The starting design was a 67-residue minibinder of two helices, directed against a LemA family protein from Flavobacteriales. Modelling could not place it on the target with any confidence. All structures and binding effects described here were calculated, and only experiments could confirm them.

Target sequence: MIFTYNKIVKNKNQIDFALKNIDVQLKKRFEALPNLVAVLKKYMSHEKGIFEKIAELRAAIQNSKNRNEQLEAEQELSHLLGGINLTVENYPELKTNESVIHLQRSINEYAEQISASQRAYNGAVLNYNDSITVFPNNIVAKLFGFSKEEYISIISNEEERRNPDLNTIL

Starting binder sequence: SELYEELEREYDAVDDARNAYNFEAYDRLGKMSEEEQKEFIKEMRRVRERYNRITEIINILMIIAAL

Here is the predicted structure of the unmutated complex.
Amino acid sequence: MIFTYNKIVKNKNQIDFALKNIDVQLKKRFEALPNLVAVLKKYMSHEKGIFEKIAELRAAIQNSKNRNEQLEAEQELSHLLGGINLTVENYPELKTNESVIHLQRSINEYAEQISASQRAYNGAVLNYNDSITVFPNNIVAKLFGFSKEEYISIISNEEERRNPDLNTIL
Amino acid sequence: SELYEELEREYDAVDDARNAYNFEAYDRLGKMSEEEQKEFIKEMRRVRERYNRITEIINILMIIAAL
């Protein structure tokens, strides 16, 4: 009983740790935006709309009143940054520019780190939910009030993404 | 005891493997068509049941070892 309780708590704590890691990754990208904009202004000055939209989304993230507003702005930011790779294709001379190549790598690295942290969160939720539904853990879960946790949507550079409802599948 | 510590290591190894599988499975599922998803969900259920059975056995053995 004590060891089962400790394992359930361990799995639940992994969810909390994964959630904090999502926030760390989002903050890393948020703090990098001025540097990304500086590179864009220097080498892609004709794309004024991108600079203005990034500034608009950064302000929206900073001034968000709740988690849902923050995540909506973060998702829109992800789509905008993902589109920069396509915009660079309009400027063949920039494809070999080291500063622009570094910019593209940074954008892609932030996107992957954010997506990976969100997948880690959903994986932790799946493991926790499974750990409280199998015998003998389910008895301990009822005794100490452990209940299933909800999955989250993945932030991506893609315009459309399917996220199956694991609560109904598993 | 040495047995109990080995069982803890085995549980953690199985738990890590489950987490790694869930990462890959979730990522692949999101890239599939609805028809492909239906078949992959069946595989996910089989793998989930396998991991659940293994962890149940390890938990029971750890209880016995603690006695």

Each variant was built on the current lead, meaning the best design up to that point, and compared with it.

## Variant 1: Leu29Phe

Leu29Phe had no appreciable effect on predicted binding. The change put an aromatic ring in place of a branched aliphatic side chain in the binder's first helix. Neither version settled into a reliable position on the target, so there were no contacts to compare, and Leu29 stayed.

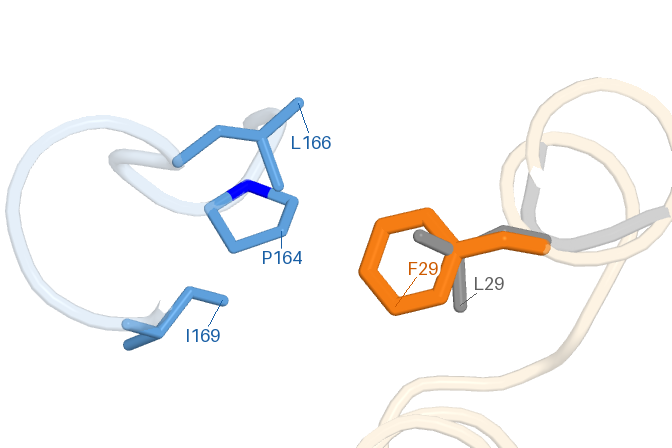
Leu29Phe, with the old binder laid onto the new pose, shows the old side chain in gray, the new in orange and target Pro164, Leu166 and Ile169 in blue. Dashes in these pictures mark polar contacts in a single prediction; the text follows the consensus of the predictions, so the two can differ.

## Variant 2: Phe23Leu

Under Phe23Leu, predicted binding was essentially unaffected. The smaller, still hydrophobic leucine in the first helix grazed target Ala120, whereas the phenylalanine had no dependable placement. So marginal a contact apparently added little, and the change was not kept.

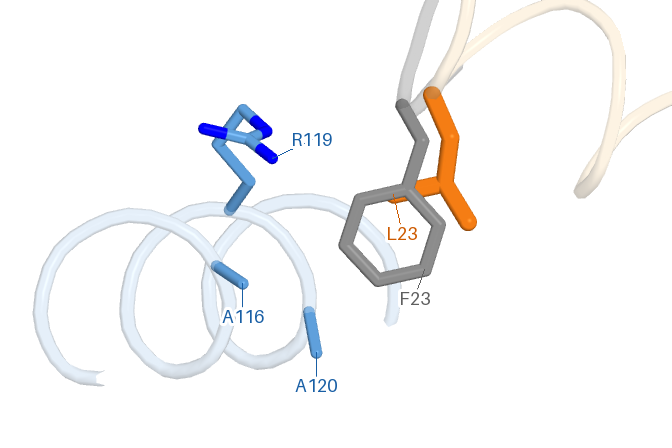
Phe23Leu is shown with target Ala116, Arg119 and Ala120.

## Variant 3: Ala66Val

Ala66Val was binding-neutral in the model. Valine added hydrophobic bulk near the end of the second helix, but the binder's position remained as uncertain as before. Ala66 was retained.

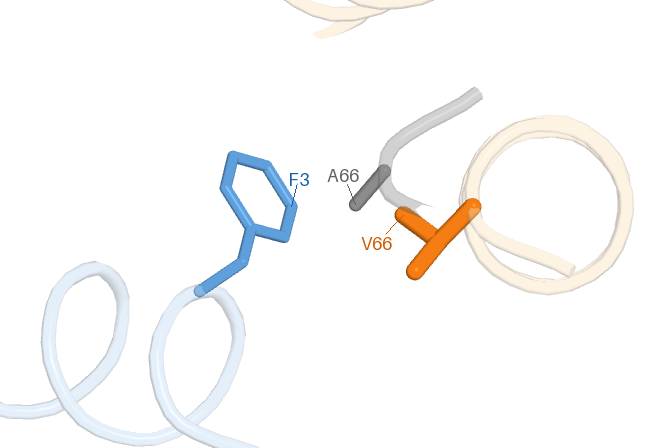
Ala66Val is shown with target Phe3.

## Variant 4: Arg18Lys

For Arg18Lys, the calculation showed no real effect on binding. This first-helix change preserved the positive charge while exchanging a guanidinium group for an amine. No trustworthy binding mode emerged with either, and the starting design remained the current lead.

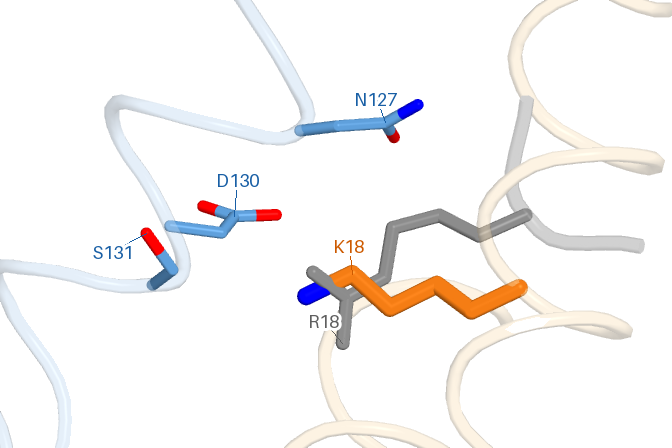
Arg18Lys is shown with target Asn127, Asp130 and Ser131.

## Variant 5: Tyr4Trp

With Tyr4Trp, modelled binding stayed about the same. Tryptophan offered a broader aromatic surface near the start of the first helix, yet the binder still found no definite seat on the target. The change was set aside.

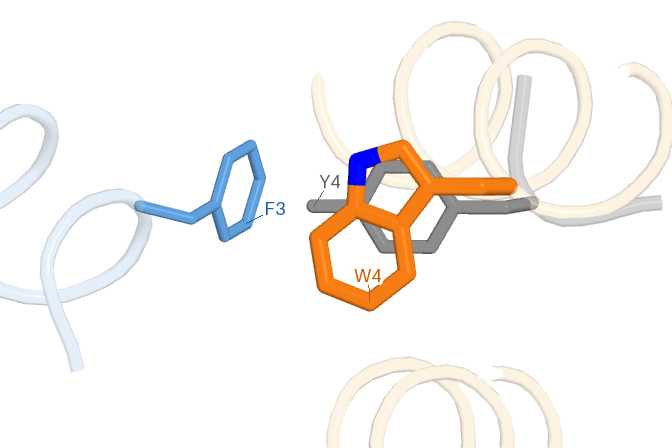
Tyr4Trp is shown with target Phe3, the old binder laid onto the new pose.

## Variant 6: Glu34Pro

Glu34Pro was a predicted gain for binding. The binder now took up a defined position, although Pro34 itself made no consistent contact with the target, so its contacts did not explain the result.

Residue 34 lay at the beginning of the second helix. Proline restricts the backbone and is often well suited to a helix's first turn, so it may have steadied the binder's shape. Removing a negative charge could also have mattered. This variant became the current lead.

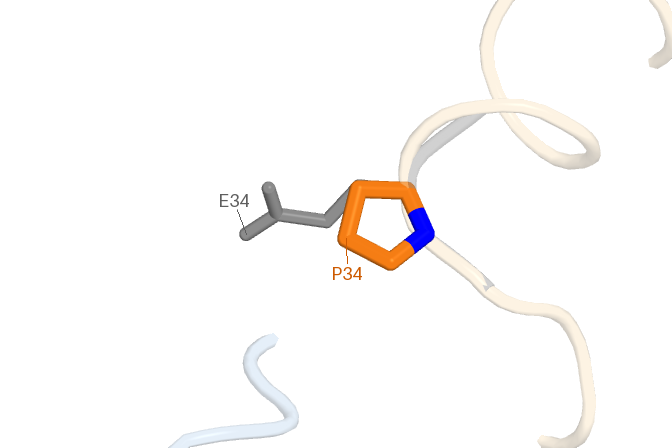
Glu34Pro is shown with the old binder laid onto the new pose and no target residue near enough to draw.

## Variant 7: Asp12Asn

Asp12Asn was computed to be unfavorable for binding. In the current lead, Asp12 of the first helix formed a salt bridge with target Lys7. Asparagine has nearly the same shape but no charge, and with it the binder's placement became uncertain again. This suggested that the charge pairing helped to locate the binder, and Asp12 was kept.

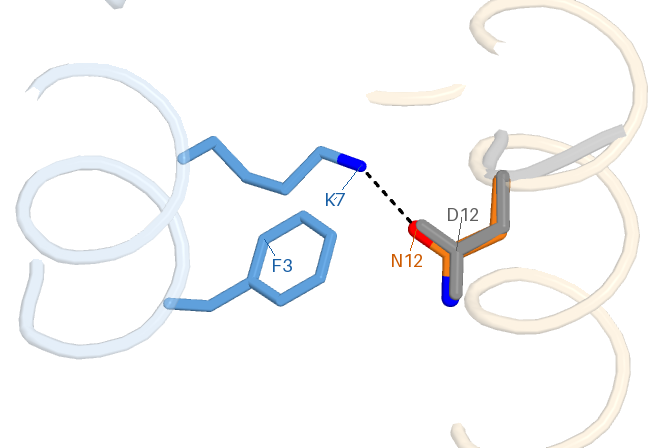
Asp12Asn is shown with target Phe3 and Lys7.

## Variant 8: Ile60Asn

Under Ile60Asn, predicted binding was worse. Ile60, in the second helix, had rested against Phe135 in a target loop. A polar amide is a poor substitute for a hydrocarbon side chain beside such a ring, which probably explained why the variant could no longer be placed reliably. Ile60 stayed.

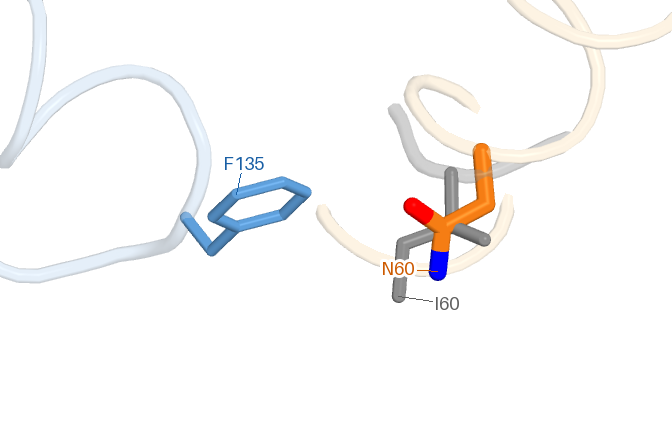
Ile60Asn is shown with target Phe135.

## Variant 9: Arg45Lys

Arg45Lys was neutral for modelled binding. Arg45, in the second helix, had only brushed target Ile169, while lysine donated a hydrogen bond to that residue's backbone. Such a bond may be worth little when water can satisfy the same groups. The current lead kept its arginine.

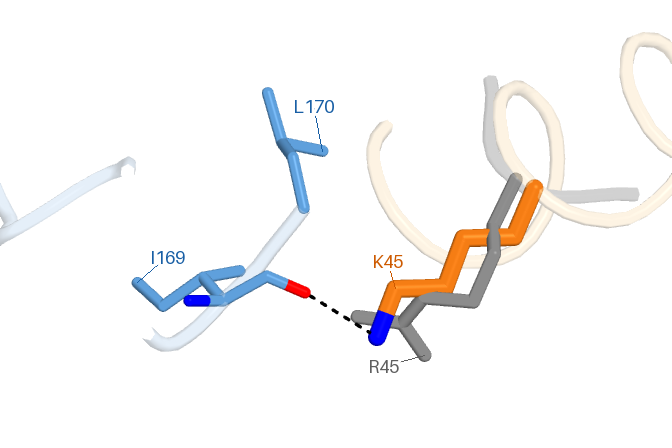
Arg45Lys is shown with target Ile169 and Leu170.

## Variant 10: Asn52Gln

Asn52Gln had little effect on computed binding. Asn52, in the second helix, had lain against target Asp130 and Val134. Glutamine, longer by a methylene group, hydrogen-bonded to Thr133 instead. The exchange appeared to be an even one, and it was not carried forward.

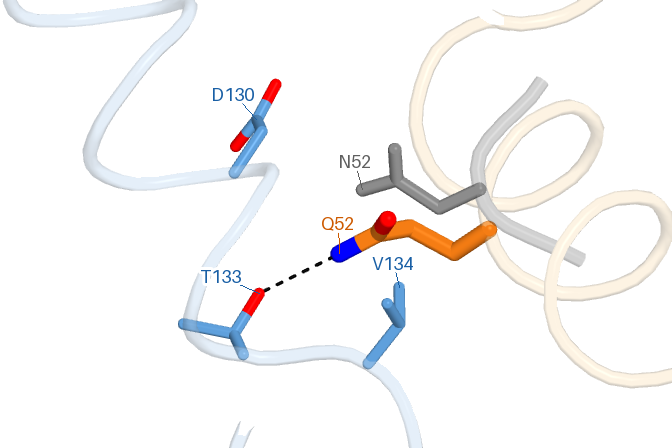
Asn52Gln is shown with target Asp130, Thr133 and Val134.

## Variant 11: Gln37Phe and Arg48Gln

With Gln37Phe and Arg48Gln together, predicted binding was far worse. Both changes lay in the second helix, and the variant lost its defined position on the target.

Gln37 had only skimmed the target loop of Arg162, Asn163 and Pro164. Arg48 had done more, leaning on Leu126 and Leu170 while forming a salt bridge with Asp130. Losing that long, charged side chain was a plausible cause, but a bulky ring beside the loop might also have interfered. The effects could not be separated, and both changes were discarded.

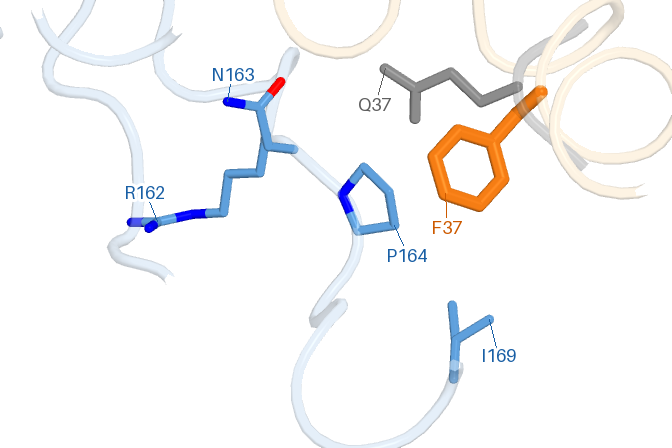
Gln37Phe is shown with target Arg162, Asn163, Pro164 and Ile169, the variant laid onto the earlier design's pose.

## Variant 12: Asp12Trp

Asp12Trp was a loss for predicted binding. A large aromatic side chain replaced the binder's salt-bridge partner for target Lys7, and the docking became unreliable. Asparagine and tryptophan differ greatly in size, so the missing negative charge was the simplest explanation for both results. Asp12 again stayed.

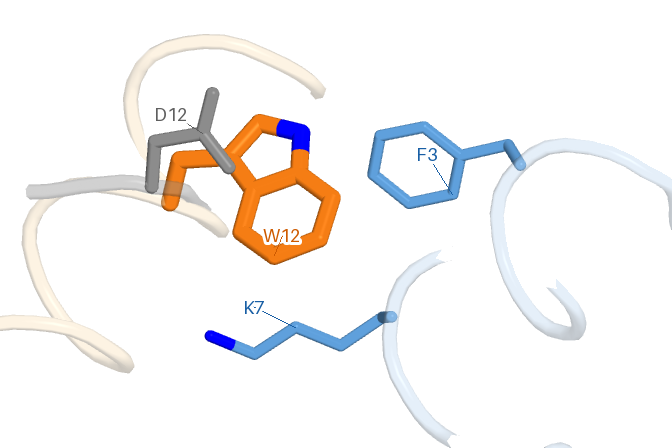
Asp12Trp is shown with target Phe3 and Lys7.

## Variant 13: Tyr26Met

Tyr26Met was strongly favorable for modelled binding. Tyr26, in the first helix, had contacted target Asn122 and Leu166. Methionine kept Asn122, gave up Leu166 and reached Gly123, Leu126, Tyr151 and Leu170. Elsewhere, binder Asn22 gained a hydrogen bond to target Asp130.

Glycine leaves an opening on a helix surface, and here it had hydrophobic neighbors. A flexible, unbranched methionine could probably follow that contour better than a rigid tyrosine ring. The variant became the current lead.

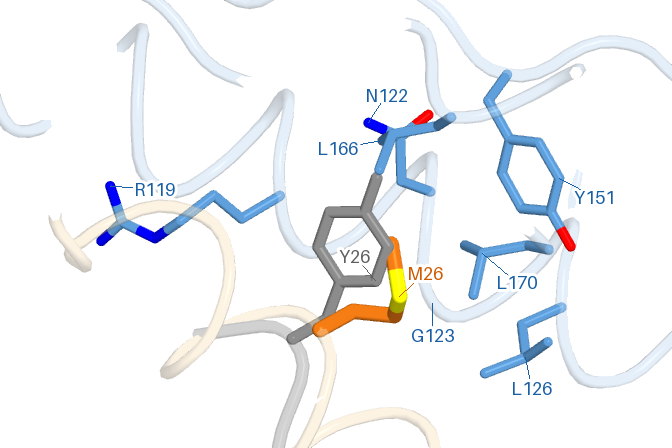
Tyr26Met is shown with target Arg119, Asn122, Gly123, Leu126, Tyr151, Leu166 and Leu170.

## Variant 14: Gln37Asp

Under Gln37Asp, computed binding was largely unchanged. In the current lead, binder Gln37 hydrogen-bonded to target Asn163 and lay against it and Pro164. The shorter aspartate made no lasting contact. Meanwhile, binder Arg18 met target Asp130, and binder Asn59 hydrogen-bonded to the backbone of target Phe135. Either these offset the loss or the loop contacts mattered little. Gln37 was retained.

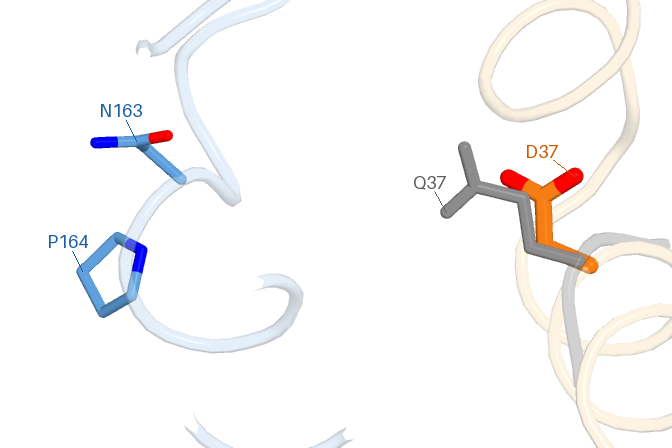
Gln37Asp is shown with target Asn163 and Pro164.

## Variant 15: Asn22Leu and Lys31Arg

Asn22Leu with Lys31Arg was binding-neutral by prediction. Both lay in the first helix. Leu22 preserved the contact with target Leu126 and Asn127 but could not make asparagine's hydrogen bonds to Asn127 and Asp130. Arg31 no longer rested on target Arg119 as lysine had, yet still held a positive charge close to it.

New hydrogen bonds, from binder Arg18 to target Asn127 and from binder Asn59 to target Asn137 and the Phe135 backbone, may have compensated. Neither change was adopted.

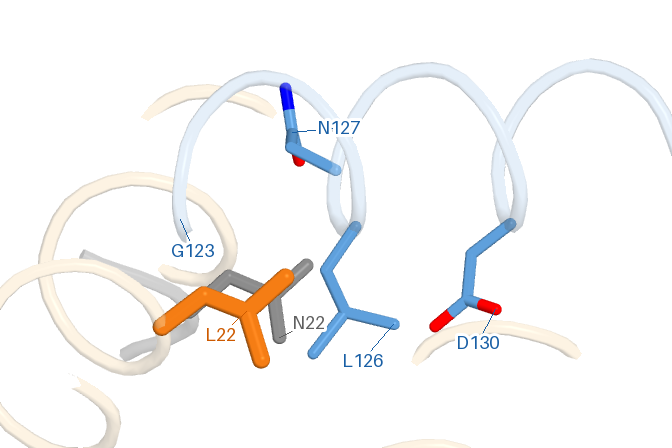
Asn22Leu is shown with target Gly123, Leu126, Asn127 and Asp130.

## Variant 16: Phe23Met and Thr55Leu

The pair Phe23Met and Thr55Leu was favorable for predicted binding. In the first helix, Phe23 had covered target Ala120, Gly123 and Ala124, and methionine kept Ala120 and Gly123. In the second helix, Leu55 touched target Val134 only lightly, as threonine had.

Elsewhere, binder Asp27 came against target Arg119, binder Arg18 met target Asp130, and binder Asn59 hydrogen-bonded to the target's Phe135 backbone. Binder Asn22 no longer nestled against target Asn127.

The changed residues' own contacts did not explain the gain. Methionine may have let the helix settle more closely, and leucine favors helix formation more than threonine does, but neither could be credited alone. Both passed into the new current lead.

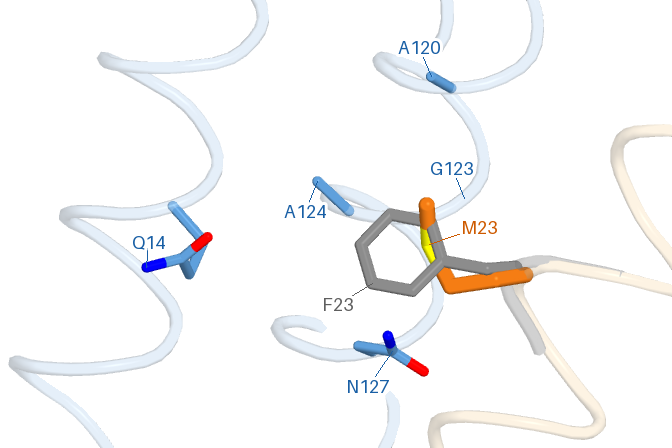
Phe23Met is shown with target Gln14, Ala120, Gly123, Ala124 and Asn127.

## Variant 17: Tyr11Met

With Tyr11Met, modelled binding was about the same. Tyr11, in the first helix, had lain against target Phe3 and Lys7 and hydrogen-bonded to Asn137, whereas methionine kept only Lys7. Binder Glu8 also lost contact with target Phe3, and binder Asp15 lost its salt bridge to Lys7, while binder Ile63 gained contact with target Phe135. The lost interactions were apparently dispensable or offset. Tyr11 stayed.

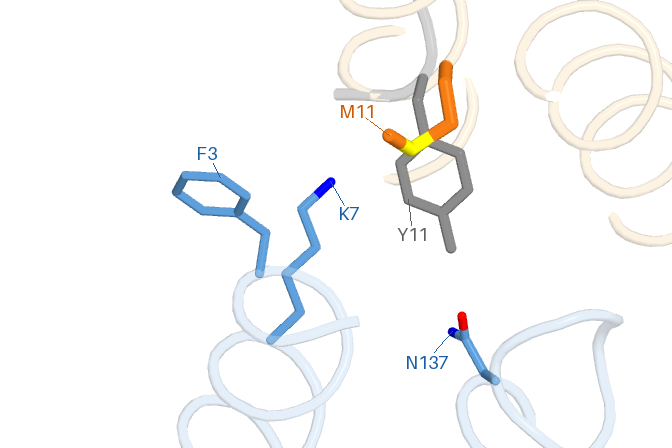
Tyr11Met is shown with target Phe3, Lys7 and Asn137.

## Variant 18: Glu56Asp

Glu56Asp was a computed loss for binding. Glu56, in the second helix, had stretched along target Val134 and Phe135 and hydrogen-bonded to the Phe135 backbone. Aspartate scarcely reached either residue and lost the bond, and a hydrogen bond gained between binder Gln37 and target Asn163 did not make up the difference. With the charge unchanged, the shorter reach was the likely cause. Glu56 was kept.

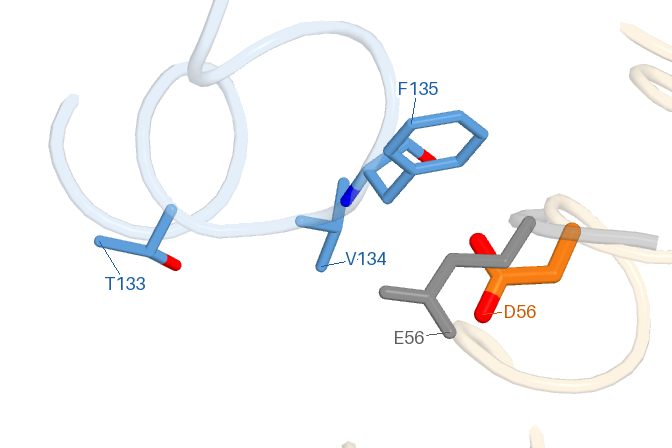
Glu56Asp is shown with target Thr133, Val134 and Phe135.

## The final design and the target's preferences

The best design overall was variant 16, carrying Phe23Met, Tyr26Met, Glu34Pro and Thr55Leu. Its predicted binding was far better than that of the starting design, and its interface was modelled with confidence.

Final binder sequence: SELYEELEREYDAVDDARNAYNMEAMDRLGKMSPEEQKEFIKEMRRVRERYNRILEIINILMIIAAL

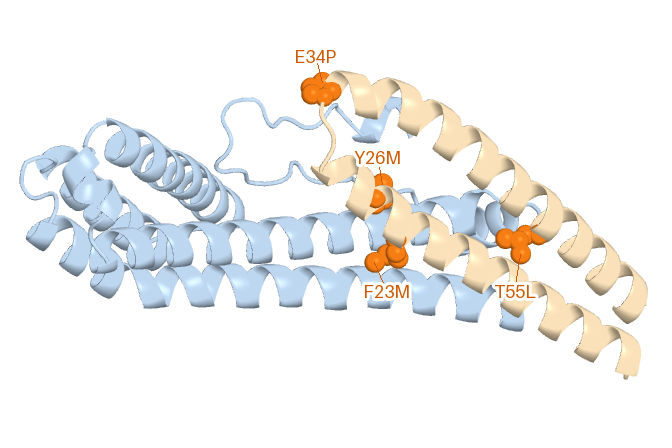
The whole final complex is shown with the target in pale blue, the binder in pale orange and the side chains that differ from the start as orange spheres.

At the center of the interface, the predictions favored a flexible hydrophobic side chain at binder position 26, with methionine fitting against target Asn122, Gly123, Leu126 and Leu170. Further along, they favored hydrophobic Ile60 against target Phe135, and Glu56, long enough to reach that loop's backbone. Proline was preferred at position 34, perhaps for the binder's shape, although it finally touched target Arg162 as well. Met23 and Leu55 were supported only as a pair.

Complementary charges accompanied this fit. The clearest preference was for an acidic residue at binder position 12, facing target Lys7. Binder Asp15 and Asp27 also paired with target Lys7 and Arg119, respectively, though neither was changed directly. Binder Arg48 paired with target Asp130 and appeared worth preserving, with the caution that it was never changed alone.

The predictions argued against removing the charge at position 12, putting a polar amide at 60, shortening the side chain at 56, or combining Phe37 with Gln48. Individual hydrogen bonds at positions 11, 22, 37, 45 and 52 came and went with little net effect, so an extra hydrogen bond was not in itself a sign of better predicted binding.